User: The target is a PUA domain-containing protein from Thermocladium.

Target sequence: MKTRDPYLIRRALSIIGYEYGHKVVERLSGGDLMVEYNVALNRIRQLYYNGELAFTIRASDGYLLPTILGAEFIDSHAIVKSDAVPFIMKGRNVPKSMVIKIVNARAGMDIAVRDETGSLVAVGRLLISPDELKGIGRGFIIRIRQHRGNRELVDAGN

Starting nanobody, numbered sequentially along its chain: QVQLVESGGGLVQAGGTLKLSCAASGSISRFDAMAWYRQAPGKQRELVASITRTGLTDYADSVKGRFTISKDNAENTLYLRMNSLKPEDTAVYYCKATGWPGVSGKHYWGQGTQVTVSS

Predicted starting complex, target first:
């Protein structure tokens, strides 16, 4: 059930704050928050920001992972080359050569993926530590979980 | 269409301060990001600072600690406060805005404002 119960909202924000820090919680607190709560299991399943899904539970550990909307609030991000953006928006994972820098993140985190101007492109899991970005190596370093697509972008007309 | 107009540039002595403004003809609250770029003669345009819709900021290493980006959604204006200016900060400064979900083709640039820092 969706609810504005302040206790349940504080629980959700505490989970998010544990992973992403207090600044994310402060930014989220500026909006109209609701949680989806499973009464039978006593579990926070989702956080809504201004009526849109921002975070959803990962079943394996109960962490709240950002959607594209949620990724707007987290400090943890990668900056990618503009040339990578069309491929990411088709669901391709991000190779090491296309990442310019990684900010406030560690391996295993779900992070925002932004282009060179700061525009949000995707959210995904960082697979290497930031220190390894400069090393010799090949392969993908961010596994994309959600991305913006051309159809989602084009129809926005205003 | 959104139009962006920069102001606040000029000539200033090294160590001085300037505040640049970028007035938008429409609401800035809908942009995914806004940024300041600069271009010195003979050099490529480079990112100076950026700010996202939710207030996350990023800075070029060369300006960290000296420059502050901010915006005022009510006034539809982006700012860059530049402290401790150096001759190497001399450039034309450009305001940029990018839209979401229209990222794939909705980029807006201002005309630029000249900043000259004398030694």
């Amino acid at each position: 059930m969706k609810t504005r119960d302040p206790y349940l909202i504080r629980r959700a924000l505490s989970i998010i704050g544990y992973e992403y820090g207090h600044k994310v919680v402060e930014r989220l607190s500026g909006g109209d928050l609701m949680v989806e709560y499973n009464v039978a299991l006593n579990r926070i399943r989702q956080l809504y920001y201004n009526g849109e899904l921002a975070f959803t539970i990962r079943a394996s550990d109960g962490y709240l992972l950002p959607t594209i909307l949620g990724a707007e609030f987290i400090d943890s991000h990668a900056i990618v080359k503009s040339d990578a953006v069309p491929f990411i928006m088709k669901g391709r994972n991000v190779p090491k050569s296309m990442v310019i820098k990684i900010v406030n993140a560690r391996a295993g985190m779900d992070i925002a993926v932004r282009d060179e101007t700061g525009s949000l492109v995707a959210v995904g899991r960082l697979l290497i530590s930031p220190d390894e970005l400069k090393g010799i190596g090949r392969g993908f370093i961010i596994r994309i979980r959600q991305h913006r697509g051309n159809r989602e972008l084009v129809d926005a007309g205003n | 269409q959104v139009q962006l107009v920069e102001s606040g540039g000029g000539l200033v002595q090294a160590g001085g301060t300037l505040k640049l403004s970028c007035a938008a003809s429409g609401s800035i609250s809908r942009f995914d990001a806004m940024a300041w770029y600069r271009q010195a003669p003979g050099k490529q345009r480079e990112l100076v600072a950026s700010i996202t819709r939710t207030g996350l900021t990023d800075y070029a290493d060369s300006v960290k600690g000296r420059f502050t980006i901010s915006k005022d959604n009510a006034e539809n204006t982006l700012y860059l406060r530049m402290n401790s200016l150096k001759p190497e900060d001399t450039a034309v400064y450009y305001c940029k805005a990018t839209g979401w979900p229209g990222v794939s083709g909705k980029h807006y640039w201002g005309q630029g404002t000249q900043v000259t820092v004398s030694s």

Advisor: All structures and effects of changes are inferred from computed predictions, not measured.

User: What does D32->Q + G102->L do to the binder?

Advisor: D32 sits in CDR1 and G102 in CDR3. Their contacts are unknown because the model cannot reliably place the starting nanobody on the target. The mutant ranks lower, and its placement is too uncertain to suggest why.

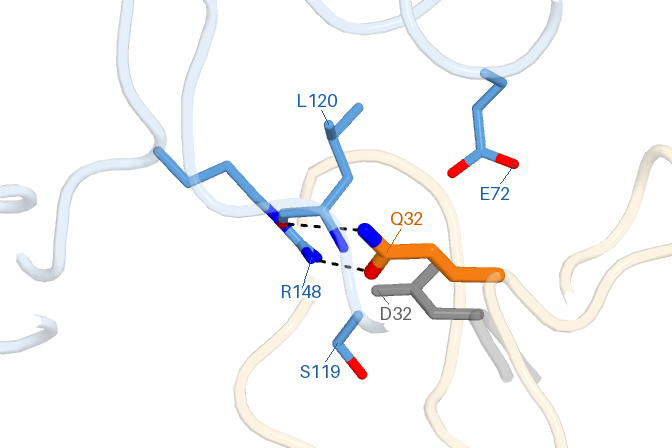
D32->Q is shown with the old side chain gray, the new one orange, and target E72, S119, L120 and R148 blue. Dashes in these pictures mark polar contacts in a single prediction; the text counts only contacts that most of the models share.

User: And G102->R alone?

Advisor: Replacing this glycine, which has no known partner, leaves the ranking about level with the start. A long, positive side chain does not settle how the nanobody docks.

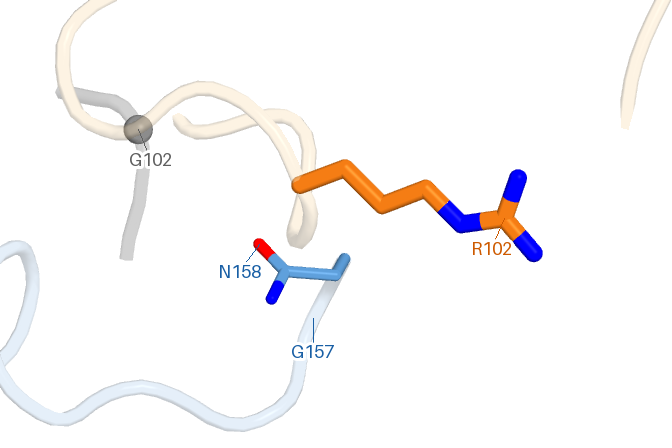
G102->R appears with target G157 and N158, the old binder overlaid on the new pose.

User: What about R53->H?

Advisor: R53, in CDR2, has no assignable contacts. Histidine is predicted to be harmful, though no dependable structure explains it.

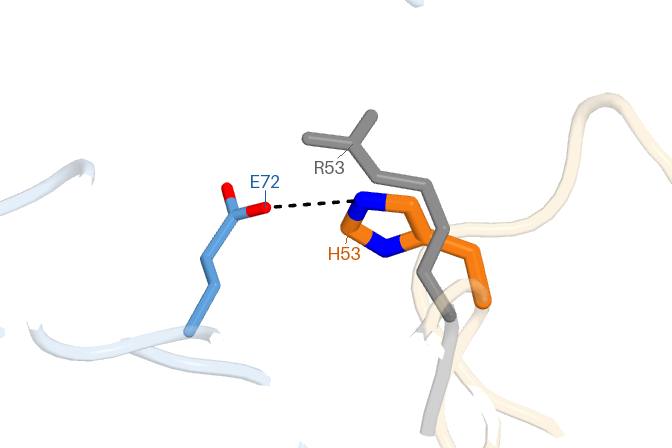
R53->H is shown with target E72.

User: How does R30->L + P101->L fare?

Advisor: These CDR1 and CDR3 residues also lack known partners. The mutant scores about the same as the start, and neither leucine touches the target consistently.

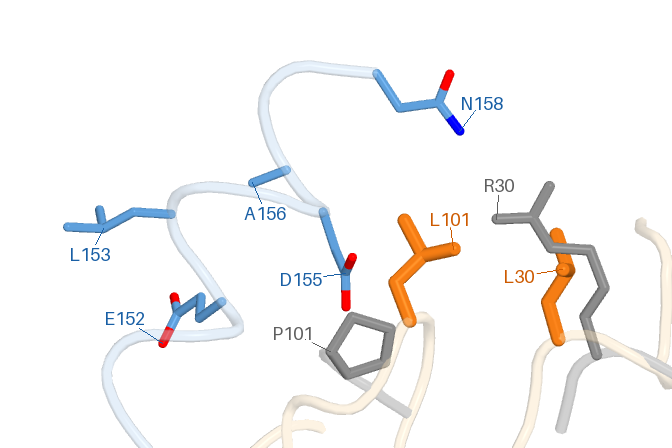
R30->L + P101->L appears with target E152, L153, D155, A156 and N158.

User: What about W100->E + P101->I?

Advisor: These CDR3 neighbours, their contacts unknown, become an acid and a branched hydrophobic residue. The modelled interaction is essentially unchanged, and the docking stays unresolved.

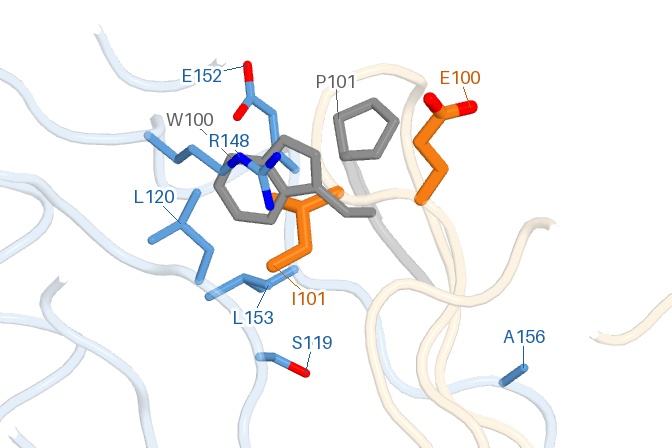
W100->E + P101->I is drawn with target residues including S119, R148 and E152.

User: And T54->S?

Advisor: This removes a methyl group from a CDR2 residue with no established partner. The mutant scores below the start, with no reliable contacts to account for it.

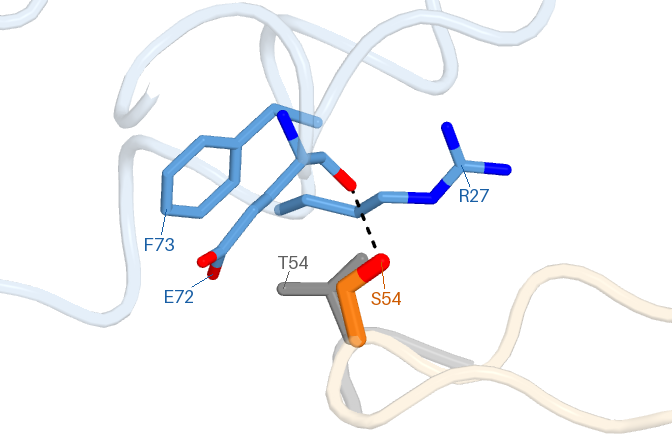
T54->S appears with target R27, E72 and F73.

User: What happens with D32->L + D58->S?

Advisor: CDR1 and CDR2 each lose an acid whose partners are uncertain. By the model, this mutant is less likely to bind. It cannot be placed reliably either, so the cause is unclear.

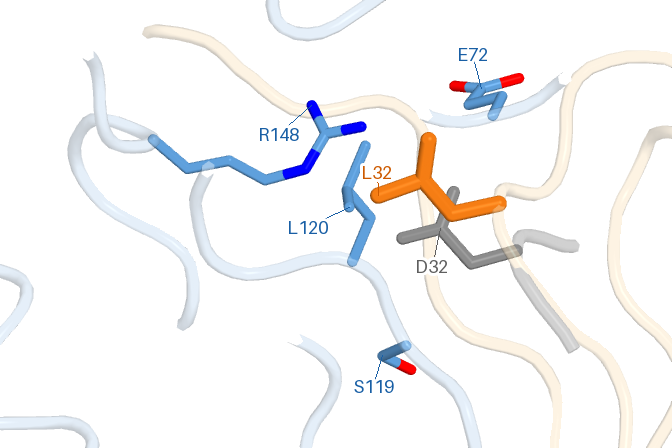
D32->L is shown with target E72, S119, L120 and R148.

User: And T52->P + G102->N?

Advisor: Neither T52, in CDR2, nor G102 has defined contacts, and the pair ranks lower than the start. Both changes restrict backbone freedom, which might matter, but the uncertain docking offers no evidence.

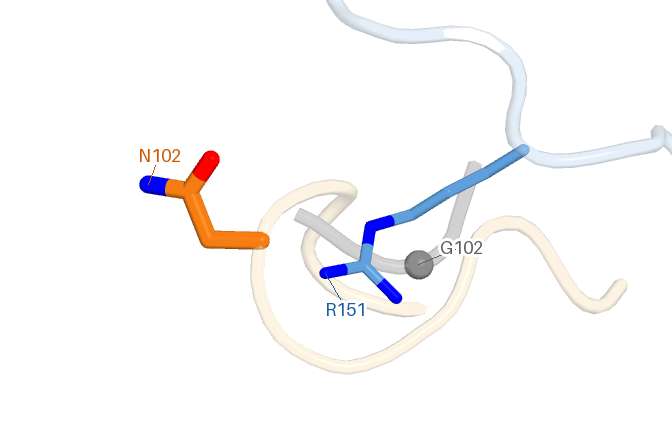
G102->N appears with target R151, the old binder overlaid on the new pose.

User: What about L56->I + V103->G?

Advisor: L56 in CDR2 and V103 in CDR3 have no known partners. The modelled interaction gets far stronger, making this the best design so far, and both changes carry forward. The nanobody now has a defined position, with I56 against target R27 and G103 making no lasting contact. Isoleucine may fit the arginine's hydrocarbon stem better, or glycine may relax CDR3, but their contributions cannot be separated.

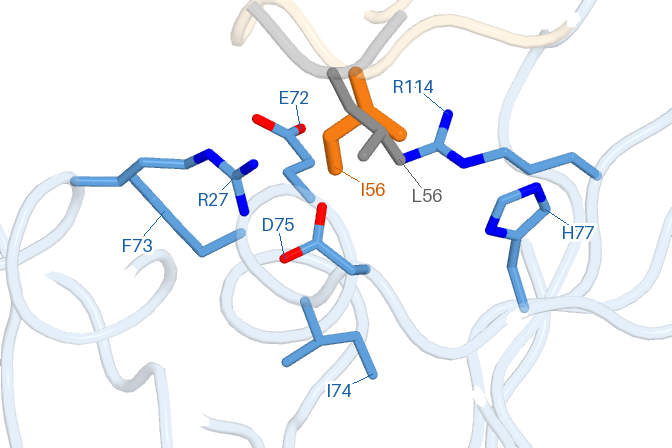
L56->I is drawn with target residues including R27, F73 and H77.

User: On that design, what does D32->Y do?

Advisor: Binder D32 forms a salt bridge with target R148, hydrogen-bonds to the L120 backbone and rests against S119, although it lies near the similarly charged E72. Tyrosine scores far below the best design so far, and the docking becomes uncertain. A bulky, neutral ring probably cannot replace the short acid's polar bonds.

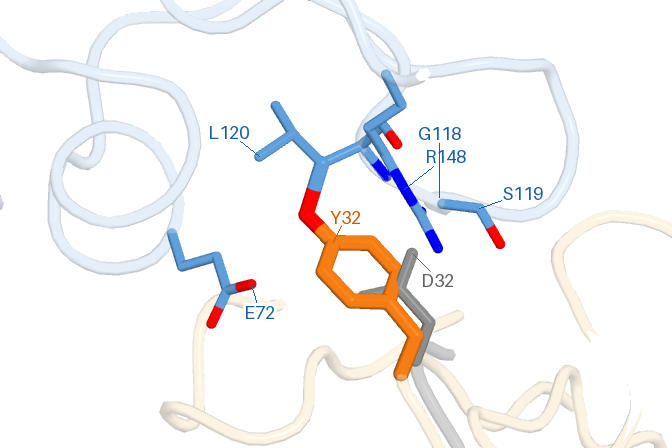
D32->Y appears with target E72, G118, S119, L120 and R148.

User: And S50->V + T52->R?

Advisor: In CDR2, S50 grazes target T117 and G118, while T52 lies against target R114. The pair is predicted to be very harmful, and no reliable placement remains. The new arginine may crowd and repel R114, though valine could also contribute.

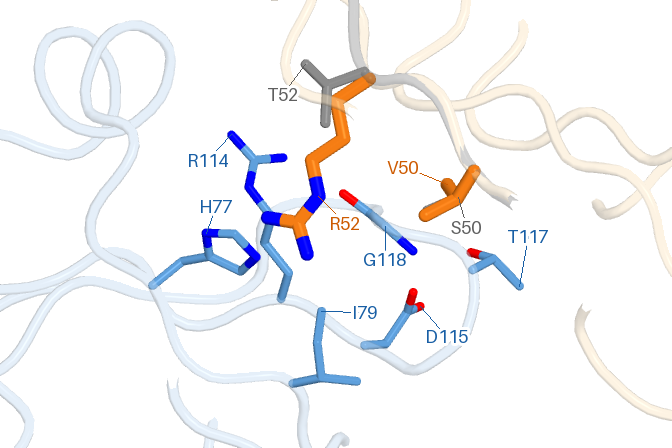
S50->V + T52->R is overlaid on the earlier pose, with target residues including R114, T117 and G118.

User: What about R53->Y + G103->L?

Advisor: Binder R53 makes a salt bridge with target E72, and G103 has no regular partner. The mutant ranks far lower. The nanobody shifts, leaving Y53 without a stable contact, while L103 meets target V85, M89, V121 and R148, and binder P101 reaches target E152. These gains may not repay the lost salt bridge, or leucine may itself force a poorer position.

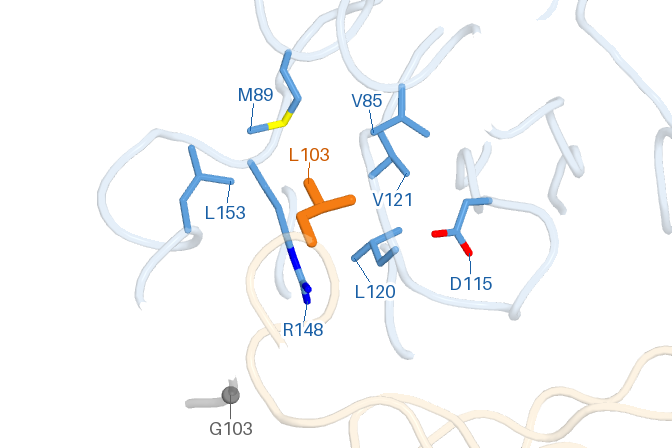
G103->L appears with target residues including V85, M89, V121 and R148, the old binder overlaid on the new pose.

User: How does T52->S + T54->L fare?

Advisor: T52 leans on target R114, while T54 touches target E72 and F73 and hydrogen-bonds to the E72 backbone. The mutant scores above the best design so far, so both changes are kept. S52 only brushes target R114 and G118, and L54 stays against E72 and F73 without the hydrogen bond. Binder A33 and D58 gain contacts with target S119 and I79 respectively, and binder D32 is no longer close to E72. Leucine may suit the aromatic F73 and serine may ease crowding, but neither is isolated.

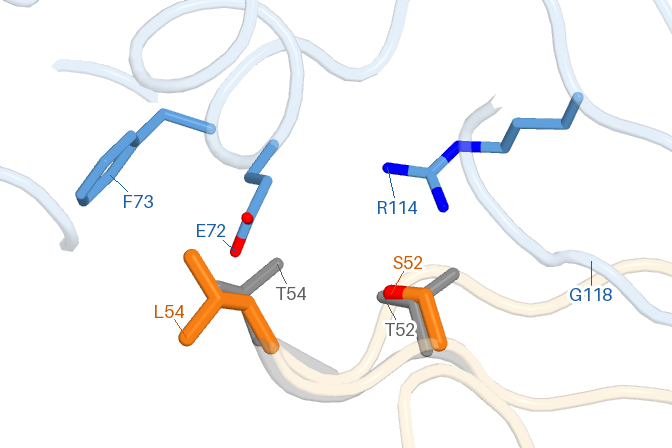
T52->S + T54->L is shown with target E72, F73, R114 and G118.

User: And A33->G?

Advisor: A33, in CDR1, sits against target G118 and S119. With glycine the design ranks far higher, and this change also carries forward. G33 only skims target T117, G118 and S119, but the nanobody shifts so that its M34 forms a backbone-to-backbone hydrogen bond with T117, which its A35 also touches. Losing the methyl probably lets the backbones approach, outweighing the return of binder D32 to the vicinity of target E72.

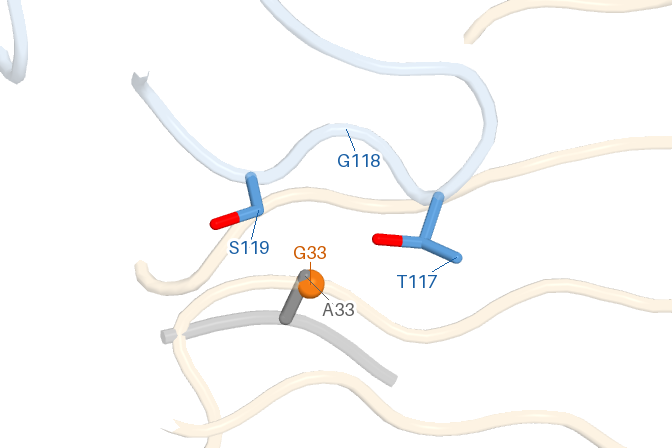
A33->G appears with target T117, G118 and S119.

User: What about D32->Y + D58->L?

Advisor: D32 has its bonds to target R148 and L120, and now hydrogen-bonds to S119 too. D58 lies against target H77 and I79, hydrogen-bonding to the histidine. The modelled interaction gets much weaker, and the placement becomes unreliable. Tyrosine alone was already very harmful in the predictions, so the effect of L58 is unclear.

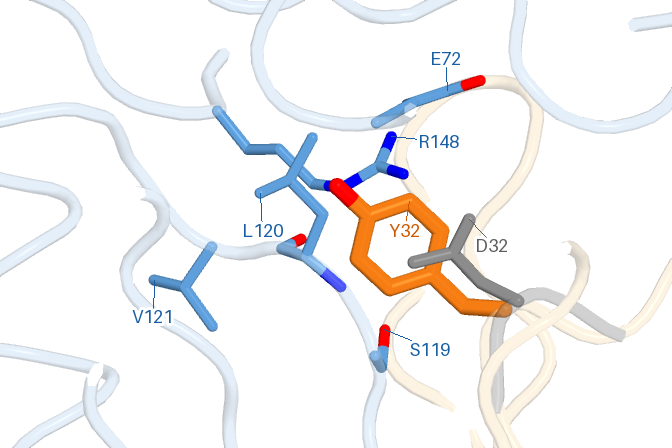
D32->Y is overlaid on the earlier pose, with target E72, S119, L120, V121 and R148.

User: And I51->P?

Advisor: I51, in CDR2, makes only glancing contact with target T117. By the model, the mutant is far less likely to bind, and it has no dependable docking. Proline lacks a backbone NH and may distort the strand that positions CDR2.

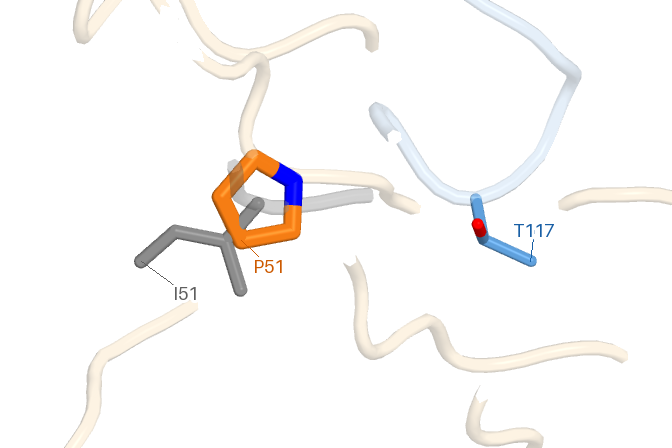
I51->P is overlaid on the earlier pose, with target T117.

User: What does D32->P + M34->L do?

Advisor: D32 bonds to target S119, L120 and R148, and M34 pairs its backbone with target T117. The mutant scores far below the best design so far. In a shifted pose, L34 keeps the backbone bond, but P32 merely touches S119. Binder W100 loses its hydrogen bond to S119 and its contact with target M89, which binder P101 now meets. Losing the aspartate is the likelier cause, though the changes are not separated.

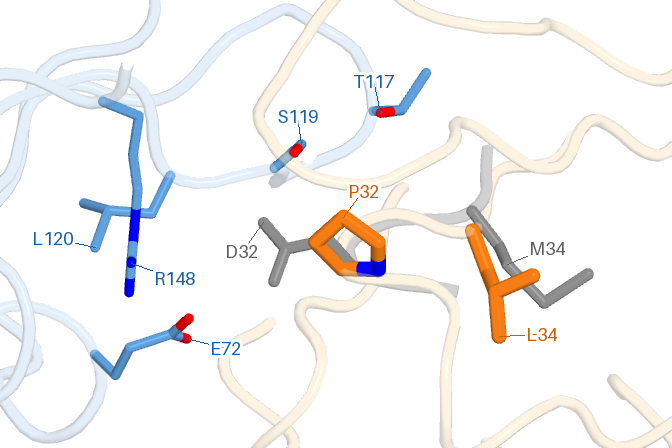
D32->P + M34->L appears with target E72, T117, S119, L120 and R148.

User: Which design is best overall, and what does this target want?

Advisor: The best carries A33->G + T52->S + T54->L + L56->I + V103->G. It ranks far above the start and has a confidently predicted interface.

Its sequence: QVQLVESGGGLVQAGGTLKLSCAASGSISRFDGMAWYRQAPGKQRELVASISRLGITDYADSVKGRFTISKDNAENTLYLRMNSLKPEDTAVYYCKATGWPGGSGKHYWGQGTQVTVSS

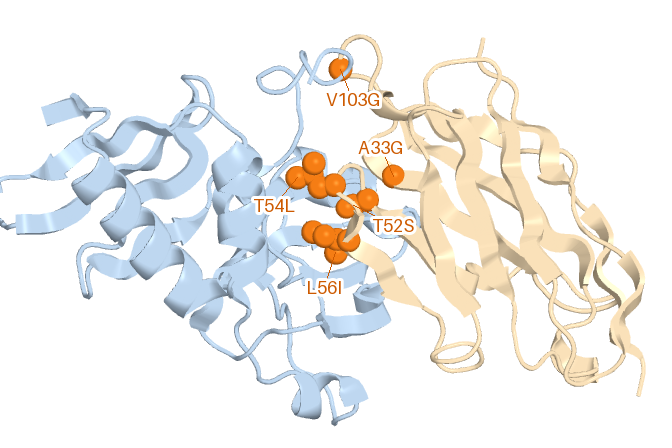
The whole complex shows the target in pale blue and the binder in pale orange, with side chains that differ from the start as orange spheres.

The predictions favor a close fit to the target loop from E116 to L120. The binder wants aspartate at 32, bonding to target S119, L120 and R148, and glycine at 33, apparently so that the backbone at 34 can reach target T117. Binder A35, S50, K96 and T98 also surround T117, framework Y37 and L47 meet target E116, and binder W100 spans target M89, S119 and R148, although no mutant isolates their value.

In CDR2, the favored combination is a small residue at 52, leucine at 54 against target E72 and F73, and isoleucine at 56 against target R27. These, like glycine at 103, come from paired changes. Binder D58 adds contacts with target H77 and I79, and the backbone of binder Y59 bonds to target K101.

The predictions disfavor replacing D32 or putting proline at 51 and, less certainly, arginine or proline at 52 and leucine at 103. They also favor keeping R53: both mutants that replace it rank lower, although its salt bridge is not among the best design's contacts.